# Side-chain swaps in a minibinder against a HAD hydrolase-like protein

The target was the HAD hydrolase-like protein of *Latilactobacillus sakei*.

Target sequence: MAYQNAIWDFDGTLYDTYPVMLKALVAVYQQQQVPVDQDALYKAIKQTSIKKMLQALADQTGTAFATLDQQYHQLEAKTQIAPQPYPGAAAILERVSQTGRNFLMTHRDTAAQKYLAEHHLDQYFTEIVTSQNGFARKRRRTV

Starting binder sequence: MVKVRIIKSFYKKKKKNIYLINEIDDEIVEQLAKKHTGFKVFEFENGDFVVVPDNSDFDEDEIERAARIALRSLKKEKKKKKKKK

Predicted starting complex, target first:
């Protein structure tokens, strides 16, 4: 059977970015002196998004969303945890590449391409489509 | 357990399901089920597809636009291949 062309999201699709996101979010909670339940935060990130979690924290603390968003991204950039591809990511990308093409769509800037290259997955992609290519009408984490 | 959701394709009639990872080894699917929340799959009429996590906040307009941008580059490459062959 021939696979068609596939367009993949990066976060939570090809790469397990949740440990990195959790560590950064925990650190933001600690800076705001809000009690941390890591298991609850982990589940909440997976059920919603970092943006929604930061907005909820802003509402709870009175701190501006923009301040928390900046803190989150600074802390995420400093994390020692590099995201890893999910098991099976290489296998499915290779399988698609036999009969079609792989494309990445992401709200991230160049960081996604860096991780793909480090794990030798970049070879499977014809093009990376970012929010700068005009597919997004609303701002996401990459802006 | 990996959940795959099939969302109506912008270009598809409701006749076809997509199984994103039906050819991957059971061991790999089992590892995905331990960590992954599952996928949403958007299928177009020609069988091209977009894969996002179940909790994705990409809306349908963003998904369609990203796919159109990506597939335009493929049309350019197809023309180059036909000219060389």

Every structure and binding effect described here was computed rather than measured.

## The loop before the first helix, and the second helix

The first variant, Leu20Met, changed a binder loop residue that only grazed target Tyr3. The computed result was weaker binding. Methionine brushed target Gln4 instead, and such marginal contacts did not explain the loss. The starting design remained the current lead.

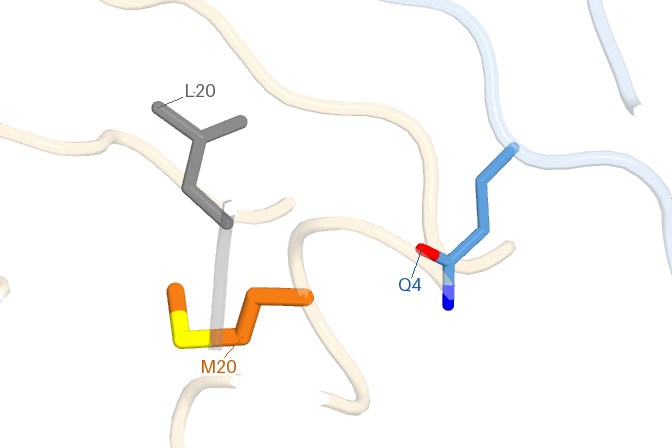
Leu20Met near target Gln4, with the old binder overlaid on the new pose, the old side chain gray, the new one orange and target residues blue. The close-ups each come from a single predicted structure, whose polar contacts are dashed; the text follows the consensus of the predictions, so the two can differ.

Arg65Phe replaced a second-helix arginine that lay against target Phe135 and hydrogen-bonded to its backbone. This variant showed a predicted loss in affinity. The ring touched target Gly134 and Phe135 but could not supply the hydrogen bond, which may have mattered.

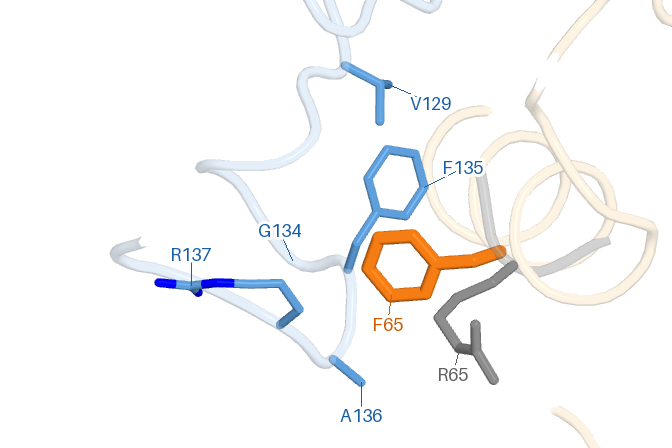
Arg65Phe beside target Gly134 and Phe135.

## The third strand

The binder's third strand paired with a target strand. There, Asp48Phe removed an aspartate that hydrogen-bonded to target Asn5. Once the swap was made, the modelled interaction was strengthened, and this variant became the current lead. Phenylalanine reached across target Asn5, Ile7 and Phe103; covering that largely hydrophobic patch probably outweighed the lost hydrogen bonds.

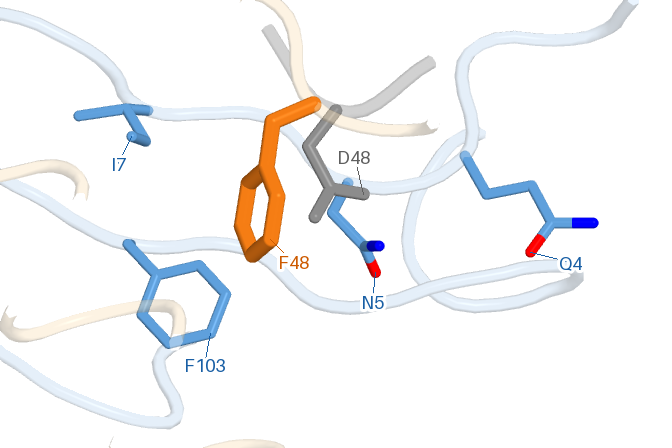
Asp48Phe with target Asn5, Ile7 and Phe103.

Next door, Phe49Ile replaced a ring resting on target Tyr3, Asn5 and Ala6. The complex was expected to form about as readily, and the swap was not kept. Isoleucine retained the backbone pairing and the contacts with target Tyr3 and Ala6, apparently enough to stand in for the ring.

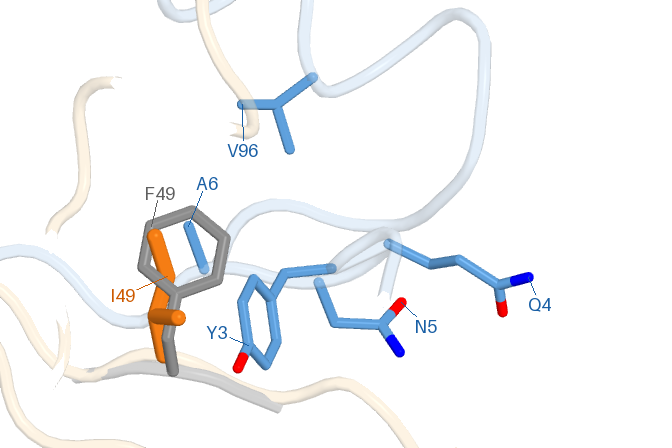
Phe49Ile with target Tyr3, Asn5 and Ala6.

Phe48His altered the ring covering target Asn5, Ile7 and Phe103. The predicted verdict for binding was severe impairment. Histidine hydrogen-bonded to Asn5 but lost the other two partners, suggesting that hydrophobic contact counted for more than ring shape alone.

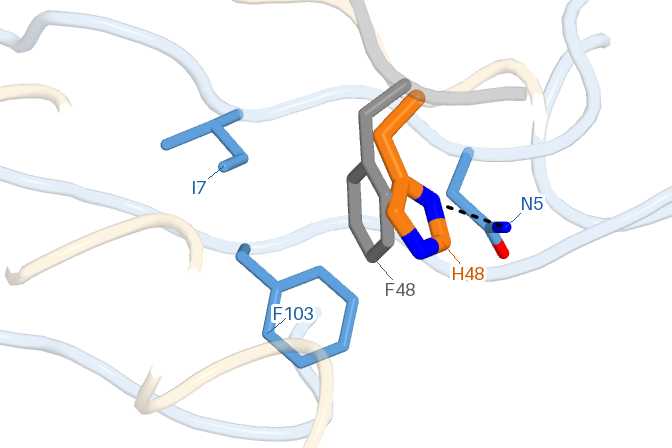
Phe48His with target Asn5, Ile7 and Phe103.

## The second helix and the loop near target Tyr3

Ala70Thr enlarged a helix residue facing target Ile7 and Phe103. This variant was predicted to bind less tightly than the current lead. Threonine touched the same residues, so those contacts offered no explanation, though its branched, polar side chain generally suits helices less well than alanine.

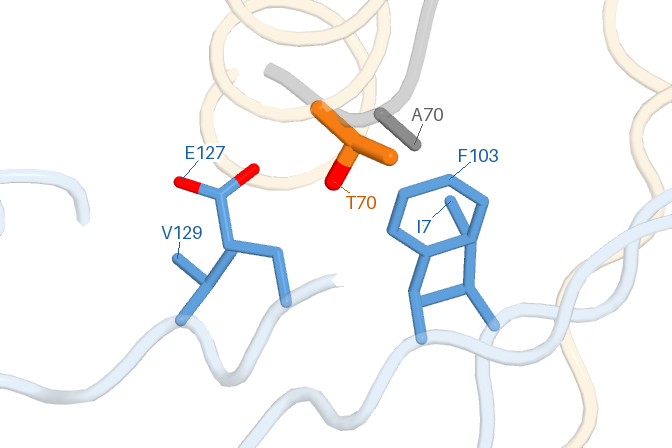
Ala70Thr facing target Ile7 and Phe103.

Glu23Met exchanged a loop glutamate that leaned on target Tyr3. Computed binding was essentially unaltered, and the current lead stayed. The binder shifted, but methionine still met Tyr3, so that contact seemed not to need a charge.

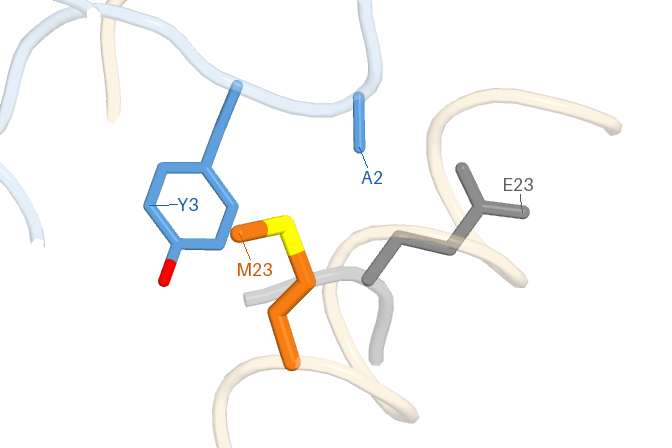
Glu23Met near target Ala2 and Tyr3, with the old binder overlaid on the new pose.

Glu62Arg reversed the charge of a helix residue that hydrogen-bonded to target His107 and touched target Phe135. Predicted affinity fell. Arginine gave up both partners for target Ser131, probably a poor trade for a well-placed hydrogen-bond acceptor.

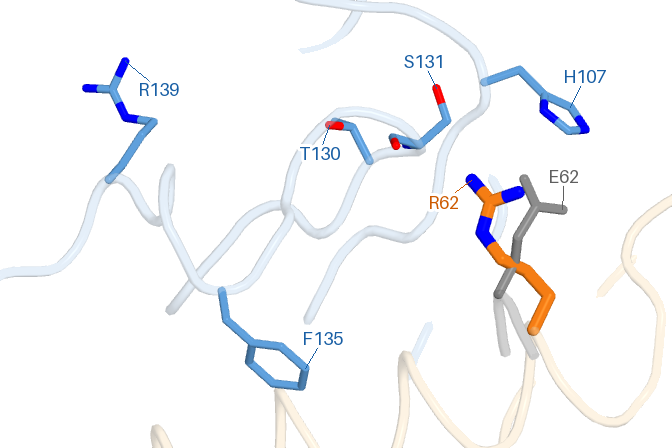
Glu62Arg among target His107, Ser131 and Phe135.

## The paired strands and the helix over target Met105

Phe49Trp enlarged the ring lying on target Tyr3, Asn5 and Ala6. With this swap, the modelled interaction was undermined. Tryptophan kept the same partners, leaving the cause unclear. Its bulk may have disturbed packing elsewhere, since binder Ile28 lost contact with target Val96.

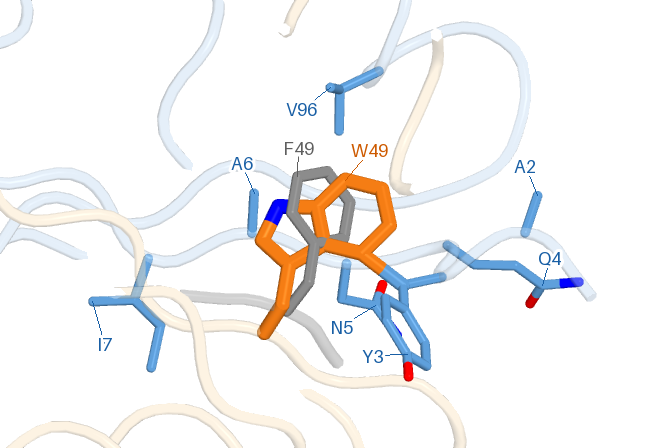
Phe49Trp with target Tyr3, Asn5, Ala6 and Val96.

Val51Asn changed a strand residue that nestled against target Trp8 and Thr13 while its backbone paired with target Ile7 and Asp9. The complex was expected to form far less readily. The pairing and the Trp8 contact survived, although the Thr13 contact did not. The likely cost was stripping water from a polar amide without giving it a hydrogen-bond partner.

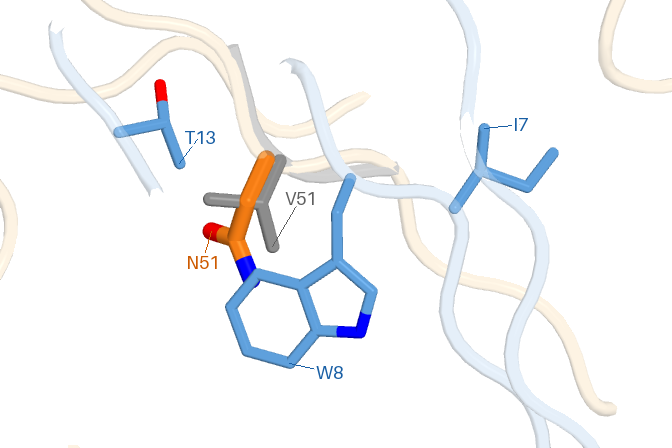
Val51Asn with target Ile7, Trp8 and Thr13.

Ala66Gln lengthened a small helix residue sitting on target Met105. The computed verdict was a large impairment of binding. No reliable bound arrangement emerged, so crowding at the helix face could only be a guess.

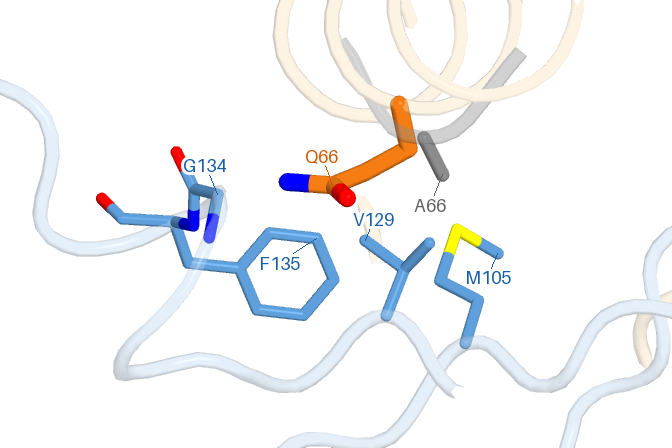
Ala66Gln near target Met105, Val129 and Phe135.

Phe49Leu put an aliphatic side chain in place of the ring on target Tyr3, Asn5 and Ala6. The variant was predicted to bind less tightly than the current lead. Leucine kept the backbone pairing, but its side chain met only Tyr3. Isoleucine had also reached Ala6, so shape appeared to matter alongside hydrophobicity.

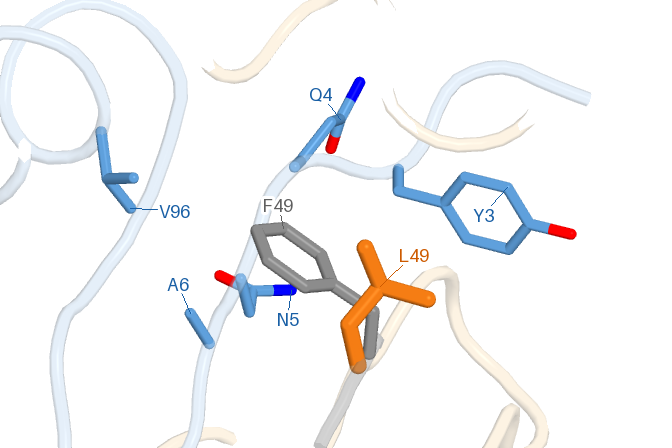
Phe49Leu with target Tyr3, Asn5 and Ala6.

Val51Phe placed a ring where valine met target Trp8 and Thr13. Binding was computed to be about the same, and the swap was not carried forward. Phenylalanine contacted target Tyr3, Ala6 and Trp8. Like asparagine it lost Thr13, which pointed to polarity as asparagine's more likely problem.

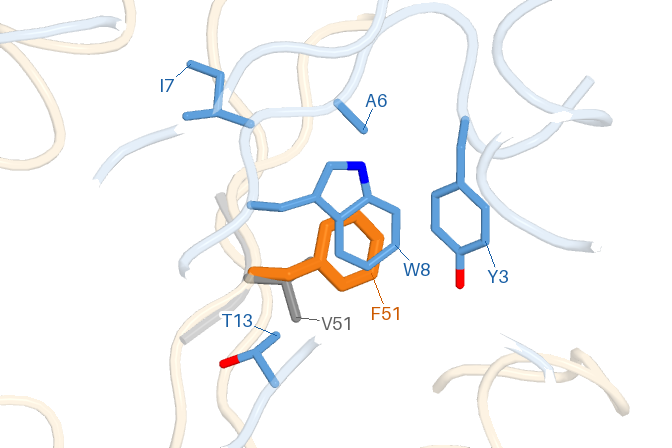
Val51Phe with target Tyr3, Ala6, Trp8 and Thr13.

Ala66Arg replaced the methyl group on target Met105 with a long, charged side chain. This variant lost predicted affinity. Arginine touched target Met105, Val129 and Ser131 and hydrogen-bonded to the target backbone at Thr106 and Thr130. The added contacts presumably failed to repay the cost of fitting a large polar group there.

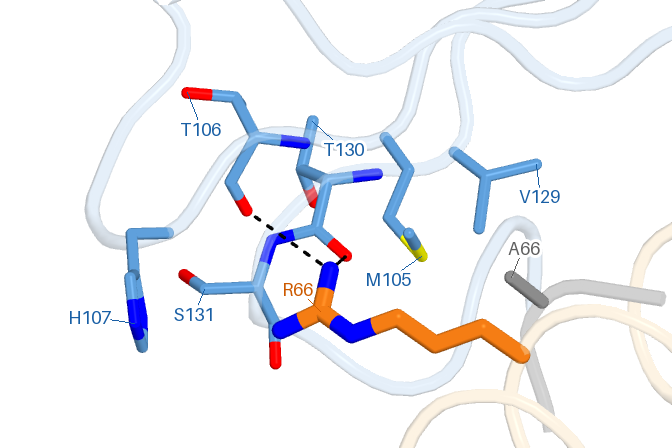
Ala66Arg among target Met105, Thr106, Val129, Thr130 and Ser131.

Phe48Arg introduced a charge where the ring covered target Asn5, Ile7 and Phe103. Once it was made, the modelled interaction was badly undermined. The binder could not be placed with confidence, but the result fitted the idea that this patch preferred a nonpolar partner, as aspartate and histidine had suggested.

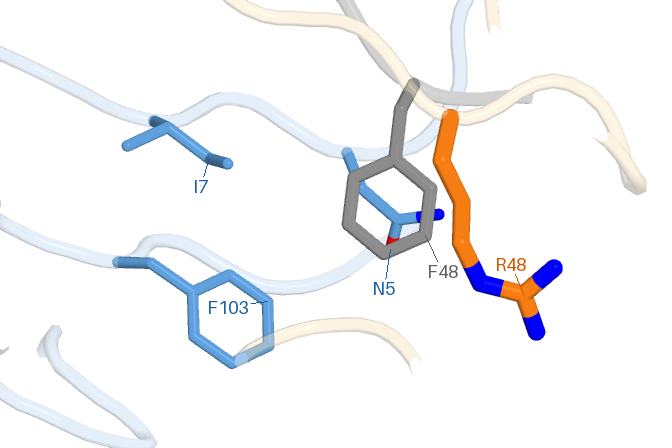
Phe48Arg near target Asn5, Ile7 and Phe103.

Phe49Asn substituted a small amide for the ring against target Tyr3, Asn5 and Ala6. The complex was predicted to form less readily. Asparagine preserved the backbone pairing and hydrogen-bonded to target Gln4, which apparently could not make up for the lost packing.

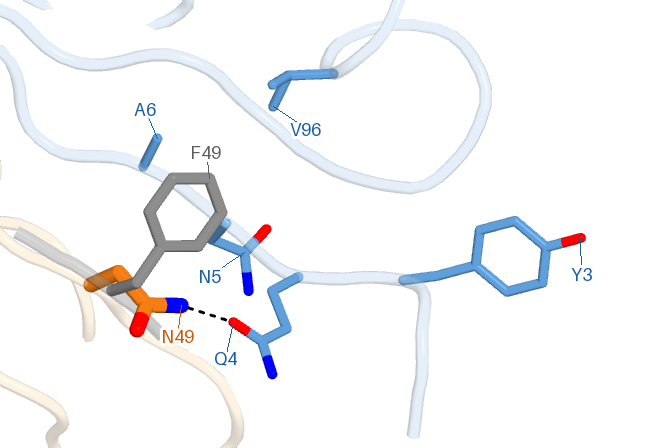
Phe49Asn with target Tyr3, Gln4, Asn5 and Ala6.

## The first helix

Lys35Met replaced a lysine that hydrogen-bonded to the backbone of target Thr13. The predicted verdict for binding was improvement, and the swap joined the current lead. Methionine settled against target Tyr86, Gly88 and Ala89, while binder His36 took up a hydrogen bond to the Thr13 backbone. A flexible, uncharged side chain probably suited this surface of a ring and small residues.

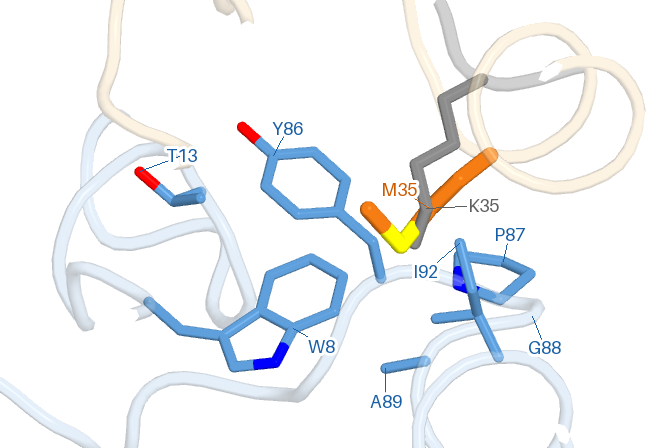
Lys35Met near target Thr13, Tyr86, Gly88 and Ala89, with the old binder overlaid on the new pose.

## The whole interface

The best design overall carried Asp48Phe + Lys35Met. It was predicted to bind far better than the starting design, with a confidently modelled interface.

Final binder sequence: MVKVRIIKSFYKKKKKNIYLINEIDDEIVEQLAKMHTGFKVFEFENGFFVVVPDNSDFDEDEIERAARIALRSLKKEKKKKKKKK

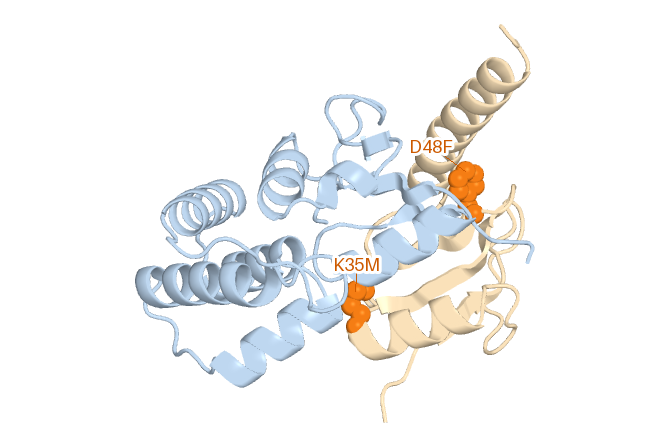
The final complex, with the target pale blue, the binder pale orange and the side chains from Asp48Phe + Lys35Met as orange spheres.

The predictions favored a binder strand paired with the target backbone at Asn5, Ile7 and Asp9 and lined with hydrophobic side chains. On the binder, that meant phenylalanine at 48 over target Ile7 and Phe103, phenylalanine or isoleucine at 49, and valine or phenylalanine at 51 against target Trp8. In the binder's helices, they favored methionine at 35 near target Tyr86, small alanines at 66 and 70, glutamate at 62 beside target His107, and arginine at 65 near target Phe135.

They disfavored polar side chains at binder positions 48, 49 and 51, leucine or tryptophan at 49, larger polar replacements for either alanine, and charge reversal at 62. Along the strand, well-fitted hydrophobic packing served predicted binding better than a side-chain hydrogen bond offered in its place.